# Reshaping a minibinder for a Rhodospirillales PAS domain-containing protein

The target was a PAS domain-containing protein from Rhodospirillales: MNTAVSDIVSEAEMTSPLIHSFYEFWKECCGDSPVPDREHFTPESLRPWIGHVQIVEVIDGGRDFYHRIIGTEIVEAVGRDLSRKYVSESSYGIGAEAMLERYRETAGRAVPVFRKGRMIWAPSNSWTSFESVTAPMGQGSDAVDQLITVIDYPGRQGVPEEEV

The starting minibinder was: GEWILRGELLFEIEGLILLVQHFTNEKGEHQIVIGALNEKTNSFSEIIVTSKKAERLMKYFKSEEFRKLLEEIANLPAKEIIKRIVKALKKV

Structure prediction before any mutation:
């Protein structure tokens, strides 16, 4: 069973330069709008991040989400490619219902969400820490119709240490 | 330097998954990485423990005493589980 748990954290807690640079790009795309036009996010413009990108489409006002794009680095880390599948049918990590609620909240708040977490995929004893940002996109300032996620896998970086 | 895995223990108790990994590097330094995932509390926490007694700590993780501790704390949030384990390690 694939299992994942994460906590919402501040942008400052990200250790990944990939996530920092993507967040800066996302903010540039916003201009004066709280949500950037999704037309800014093309294969060409996303080239620095492309293997680490996931895009889901908001379906029927958030009743479901559709995996439009999943980058190769994510597929390799997870071991499954959920491209062109609805979240209700399949999801990574925390299960479909939990992912739907997470995506609905992000789409509804229309602000980027930063996370640190861990995934235990398979075989047993595998351990992968991750960092991510999930950010809204749309057409115009008021409508979120897609969510873009950049995920990076820093390993041990950022894990608290204690001497015993 | 490069960290080399020397030992690994996996515990699964009623929705808690605990992974304990022991690493050394070229300088003879030791790290024990402890990750706790608790499905019952939907929580995750991890810590890197450094210690001059790392091999003794790894023996403790294999002990019945540790197993009994883990059974007692398995329903707690992962952060609290990690805190309880670290507290116990300080007594080893």
């Amino acid at each position: 069973m694939n299992t994942a748990v994460s906590d919402i954290v501040s942008e400052a807690e990200m250790t990944s330069p990939l996530i920092h640079s993507f967040y800066e790009f996302w903010k540039e795309c916003c201009g004066d709008s709280p949500v950037p036009d999704r037309e800014h996010f093309t294969p060409e413009s996303l080239r620095p991040w492309i293997g680490h990108v996931q895009i889901v489409e908001v379906i029927d006002g958030g009743r479901d989400f559709y995996h439009r794009i999943i980058g190769t680095e994510i597929v390799e880390a997870v071991g499954r490619d959920l491209s062109r599948k609805y979240v209700s049918e399949s999801s990574y990590g925390i299960g479909a219902e939990a992912m739907l609620e997470r995506y609905r909240e992000t789409a509804g708040r229309a602000v980027p969400v930063f996370r640190k977490g861990r995934m235990i995929w398979a075989p047993s004893n595998s351990w992968t820490s991750f960092e991510s940002v999930t950010a809204p996109m749309g057409q115009g300032s008021d409508a979120v119709d897609q969510l873009i996620t950049v995920i990076d896998y820093p390993g041990r970086q950022g894990v608290p240490e204690e001497e015993v | 330097g490069e960290w080399i895995l020397r030992g690994e223990l996996l515990f699964e108790i009623e929705g808690l998954i605990l992974l304990v990994q022991h690493f050394t590097n070229e300088k003879g330094e030791h790290q024990i990485v402890i990750g706790a995932l608790n499905e019952k509390t939907n929580s995750f926490s991890e810590i890197i423990v450094t210690s001059k007694k790392a091999e003794r700590l790894m023996k403790y993780f294999k002990s019945e005493e540790f197993r009994k501790l883990l059974e007692e704390i398995a329903n707690l949030p992962a952060k609290e589980i990690i805190k309880r384990i670290v507290k116990a390690l300080k007594k080893v």

All structures and changes in binding came from computation, not from measurement.

## The binder's sheet and helix 3

The first step, L37M in binder strand 3 with S43T in strand 4, left predicted binding unchanged. The starting design could not be placed reliably on the target, whereas here M37 rested against target V5 and W127, and T43 grazed target V5 and D7. These contacts brought no advantage, so the starting design remained the template, the best design so far and the base for the next substitutions.

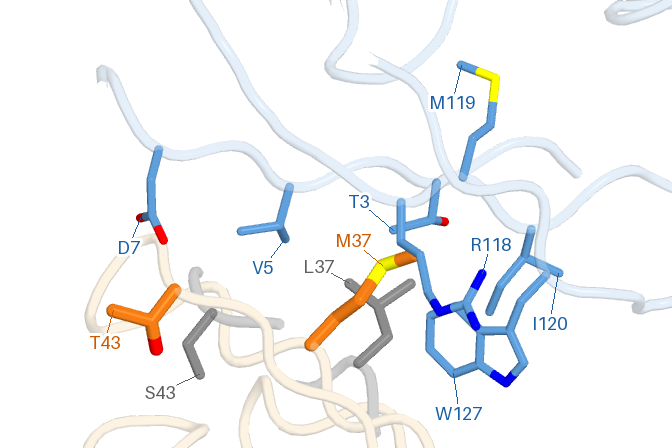
L37M and S43T near target V5, D7 and W127, with old side chains in gray, new ones in orange and target residues in blue. Throughout, dashed lines are the polar contacts of just the one model drawn; the text follows the consensus of the predictions, so the two can differ.

With E8Q in strand 1 and T50R in strand 4, predicted affinity stayed about the same. The pair made the binder more positive, but its position on the target remained uncertain.

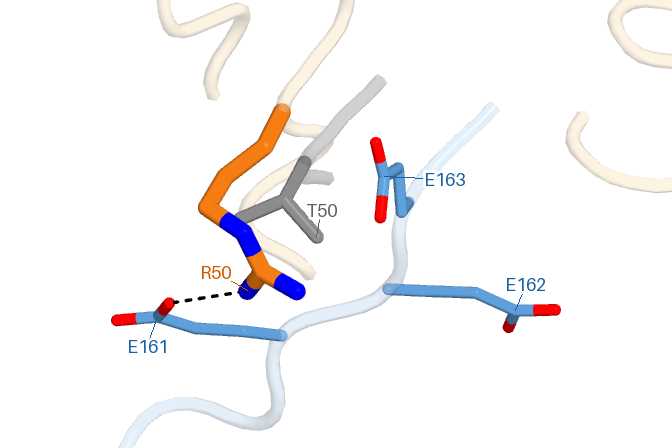
T50R beside target E161, E162 and E163.

L89Q, in helix 3, was predicted to bind worse. There were no dependable contacts to explain this, though replacing a hydrophobic leucine with a polar amide may have disturbed the binder's own packing.

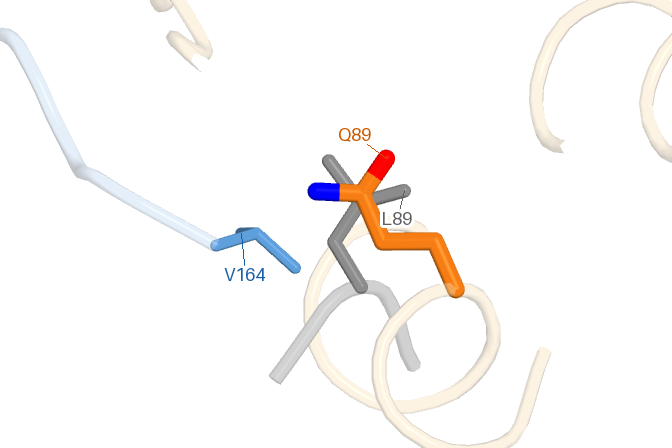
L89Q with target V164.

The next step combined S43I and E46A in strand 4 with K90N in helix 3, and predicted binding was no different. An acid and a base were removed without a clear binding mode emerging.

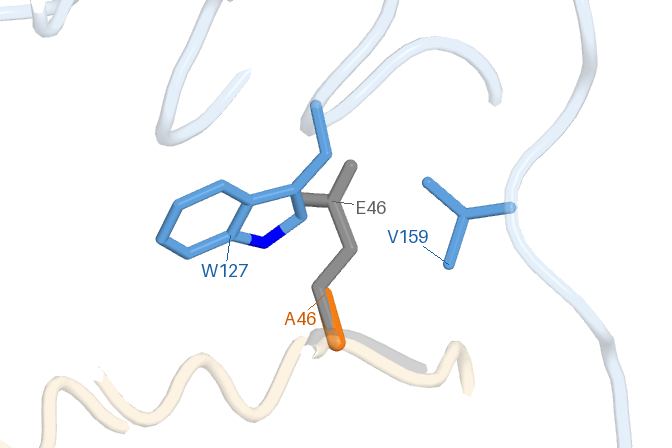
E46A near target W127 and V159, with the old binder laid onto the new pose.

F23N in strand 2 and Q31H in strand 3 likewise left predicted affinity where it was. The modelled complex was too uncertain to show what either side chain did.

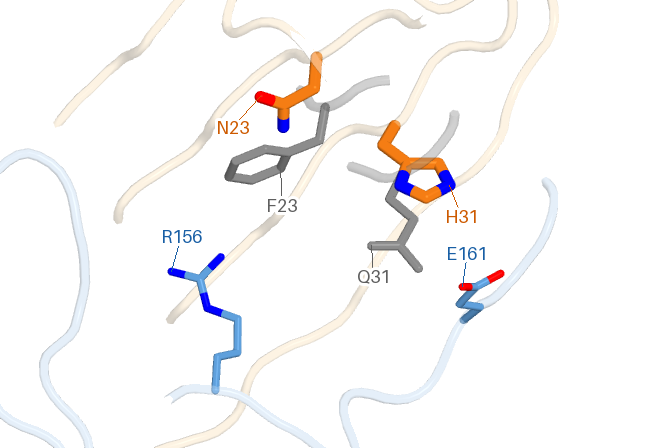
Q31H and F23N with target R156 and E161.

A design carrying F44V and E46R, both in strand 4, was predicted to bind about as well as the template. Shrinking an aromatic side chain and reversing a charge still gave no trustworthy placement.

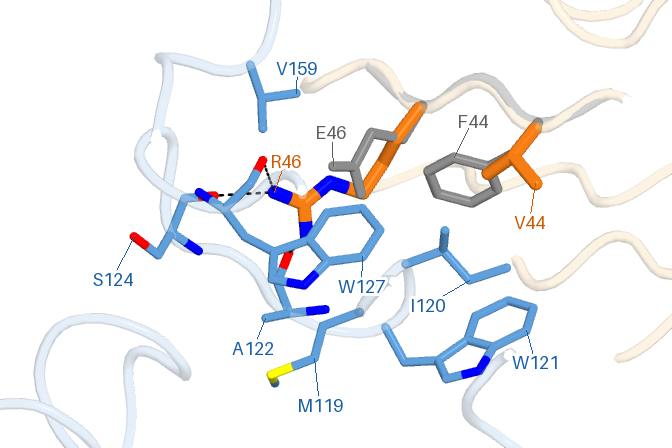
E46R and F44V near target M119, I120, W127 and V159, with the old binder laid onto the new pose.

T50H, farther along strand 4, made no appreciable difference to predicted binding. Contacts did appear where none could be assigned before: H50 hydrogen-bonded to target E161, lay against target E161 and E163, and paired its backbone with target E162 and V164. The starting design nevertheless remained the template.

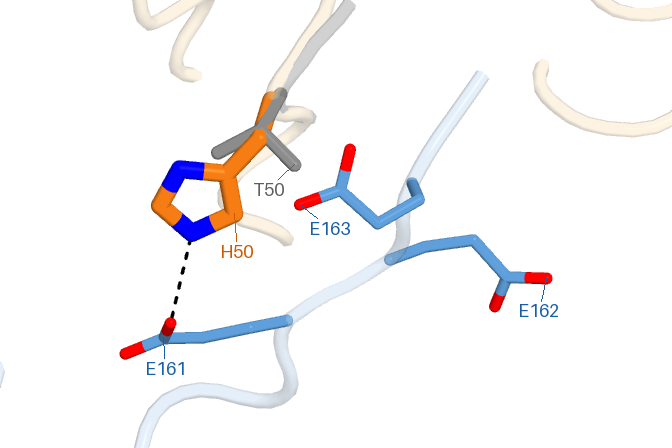
T50H beside target E161, E162 and E163, with the old binder laid onto the new pose.

## Around target V5 and W127

When L37M was paired with E39L, in the loop after strand 3, predicted binding was far stronger. In place of the template's uncertain arrangement, M37 nestled among target T3, A4, V5, R118, M119 and W127, while L39 brushed target T3, A4 and V5. Flexible, nonpolar methionine plausibly suited this irregular patch, and leucine may have spared the cost of burying a charge at its rim.

L37M had brought no gain alongside S43T, which suggested that E39L mattered, but neither substitution was tried alone. This design became the template.

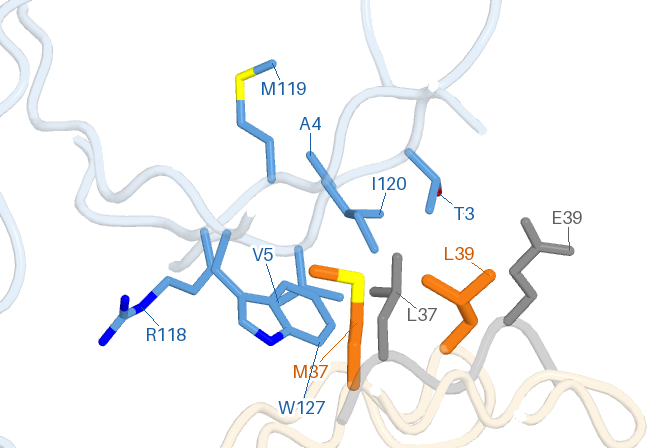
L37M and E39L with target T3, A4, V5, R118, M119 and W127.

Adding A36L in strand 3 and K90N in helix 3 reduced predicted binding. Position 36 only skimmed target W127 with either side chain. N90 kept the lysine's contact with target V164 but lost its salt bridge to target E162. Elsewhere, packing shifted and binder N42 lost its hydrogen bond to the backbone of target S6. Either polar loss could have contributed. K90N had been part of a neutral step earlier, perhaps because that template had no settled salt bridge to lose.

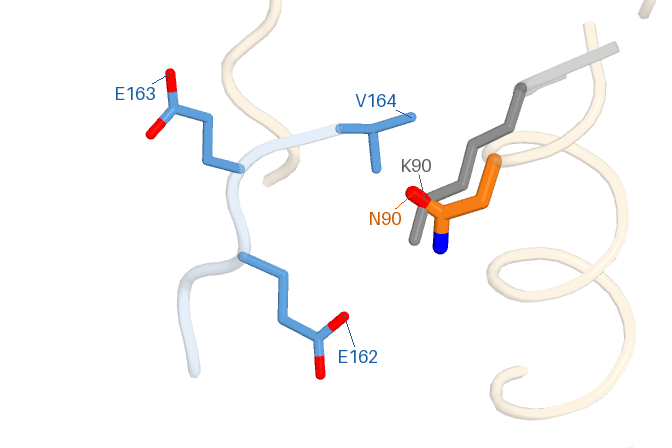
K90N near target E162, E163 and V164.

Predicted affinity was lower with E8M in strand 1 and V33Y in strand 3. V33 had hardly reached target R156, whereas Y33 pressed against target R118 and R156 and hydrogen-bonded to target R118 and W127. However, M8 could not keep the glutamate's hydrogen bond to target N125. Binder Q21 also lost its bond to that residue's backbone, E46 its salt bridge to target R156, and M37 its contact with target T3. The losses apparently outweighed the gains, and the template was kept.

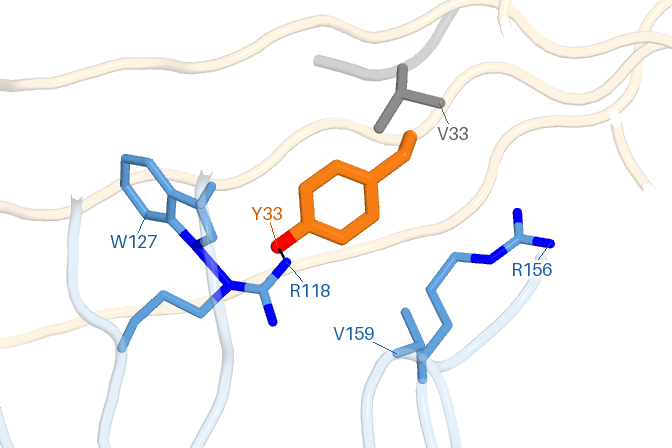
V33Y among target R118, W127, R156 and V159.

## Strand 4 and the ends of the target chain

T50H was tried again, now alongside M37 and L39, and was predicted to bind more tightly. T50 had already paired its backbone with target E162 and V164. Histidine preserved that pairing, added a hydrogen bond to target E161, and packed against target E161 and E163. A substitution that had been neutral thus helped here, possibly because the rest of the interface now held the strand in place. H50 joined the template.

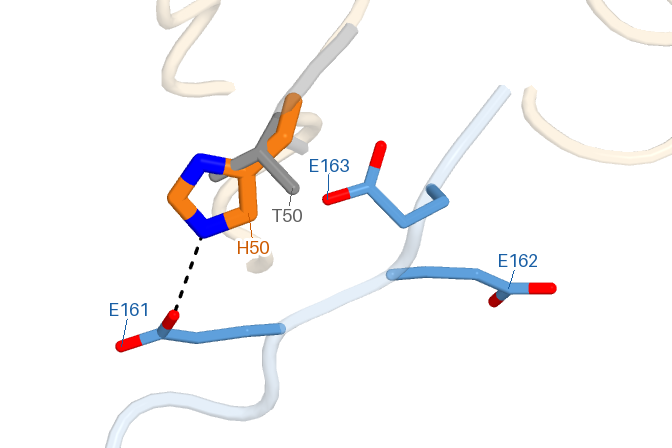
T50H with target E161, E162 and E163.

N42D, at the start of strand 4, was predicted to bind far more weakly. The asparagine had hydrogen-bonded to the backbone of target S6, while aspartate merely grazed target V5. Binder L39 also lost contact with target T3 and I94, and new packing by binder I17 and L19 did not compensate. Aspartate is nearly the same shape as asparagine but lacks its hydrogen-bond donor, a likely cause of the drop. Its charge may also have been unwelcome near target D7. N42 stayed.

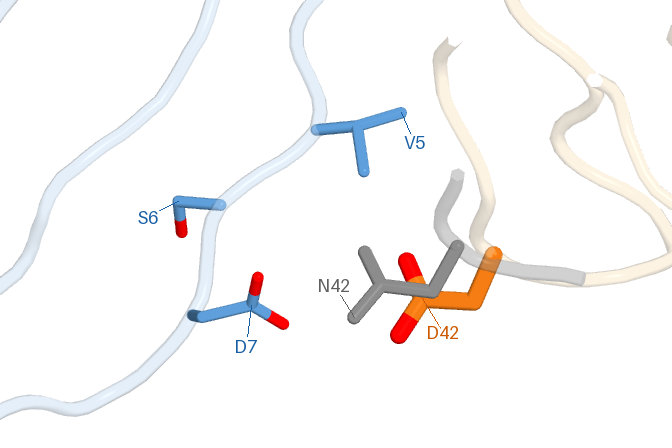
N42D beside target V5, S6 and D7.

H50R, together with K53R in the following loop, left predicted binding essentially unchanged. R50 kept the backbone pairing and traded histidine's side-chain contacts for a salt bridge to target E161, while R53 touched target V164 more lightly than lysine had. Either way of engaging target E161 seemed workable, although the two substitutions could have offset each other. Neither was carried forward.

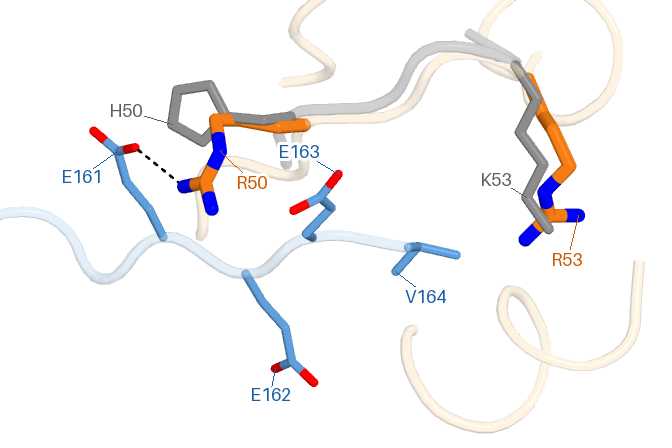
H50R and K53R along target E161 to V164.

With V33N in strand 3 and I48F in strand 4, predicted affinity was higher. N33 turned a glancing contact with target R156 into a hydrogen bond and, unlike the earlier design with tyrosine, this one retained binder E46's salt bridge to that arginine. F48, like isoleucine, lay against target V159 and E161 and paired its backbone with target P160 and E162. Binder H50 lost its packing against target E163. The gain could have come from the new hydrogen bond, the broader aromatic surface or both, and both substitutions entered the template.

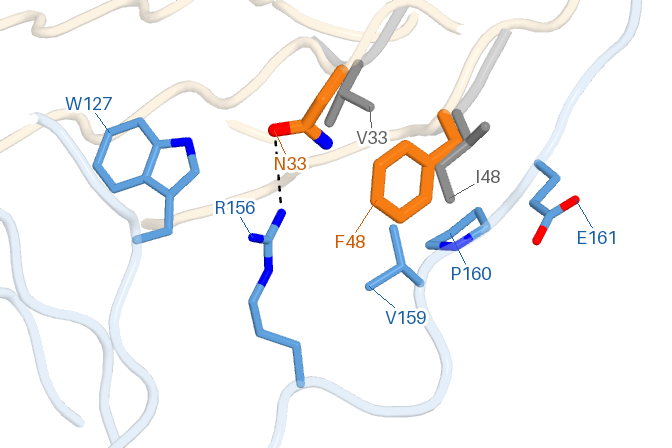
I48F and V33N near target R156, V159, P160 and E161.

## The periphery and the sheet face

The combination of G1S at the binder's N-terminus, Q31K in strand 3 and A74K in helix 2 improved predicted binding. None of these positions touched the target consistently before or after, and binder I17 lost a contact with target I120, so the contacts did not explain the result. All three were carried forward.

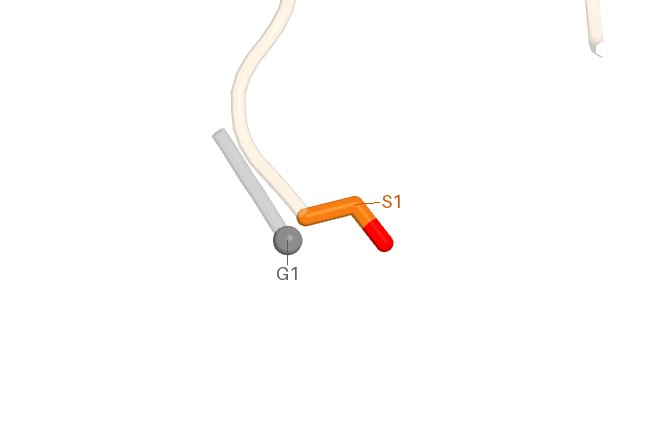
G1S, with no target residue close enough to be drawn.

After I17M in strand 2, M37Y in strand 3 and S51V in strand 4, predicted binding was far weaker. In the template, I17 had rested on target M1, M37 had occupied the patch around target V5 and W127, and S51 had hydrogen-bonded to the backbone of target V164. The new design could no longer be placed reliably. A rigid tyrosine may not have fitted where methionine did, and valine lacks serine's hydroxyl, but the individual effects could not be separated. The template was retained.

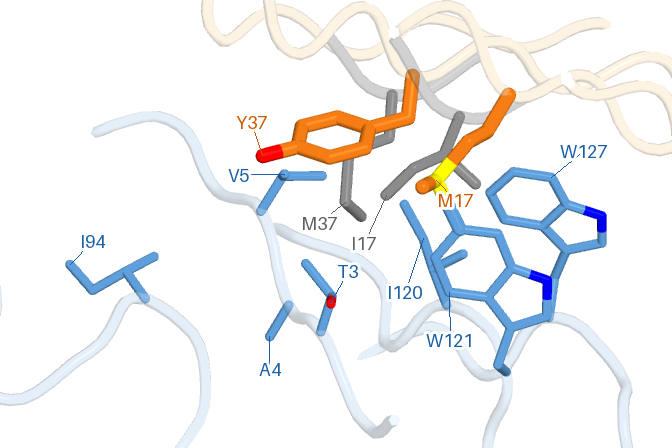
M37Y and I17M with target T3, A4, V5, I120 and W127.

## The whole interface

The best design carried G1S, Q31K, V33N, L37M, E39L, I48F, T50H and A74K, and was predicted to bind far better than the starting design: SEWILRGELLFEIEGLILLVQHFTNEKGEHKINIGAMNLKTNSFSEIFVHSKKAERLMKYFKSEEFRKLLEEIKNLPAKEIIKRIVKALKKV

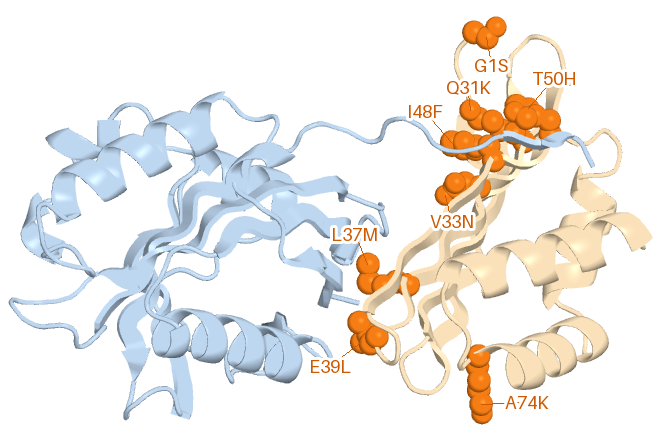
The whole complex, with the target in pale blue, the binder in pale orange and side chains that differ from the start as orange spheres.

The predictions favored a binder that covered the patch around target V5 and W127 with nonpolar side chains: flexible methionine at 37, leucine at 39 on the rim, and L19 and F44 against the tryptophan. Polar side chains bordered this patch. Asparagine at 42, bonded to the backbone of target S6, had the clearest individual support, while binder E8 and Q21 held target N125.

They also favored pairing strand 4 with the target's acidic C-terminal strand, through the backbone of binder positions 48 and 50. That pairing went with a large hydrophobic residue at 48, histidine or possibly arginine at 50 to reach target E161, serine at 51 to bond with target V164, and lysine at 90 opposite target E162. Nearby, binder E46 balanced target R118 and R156, with a small polar asparagine at 33 also engaging the latter.

The predictions argued against aspartate at 42 and, in the starting design, glutamine at 89. With less certainty, because the substitutions came in groups, they also disfavored tyrosine at 33 or 37 and the loss of the polar contacts made by binder positions 8, 51 and 90.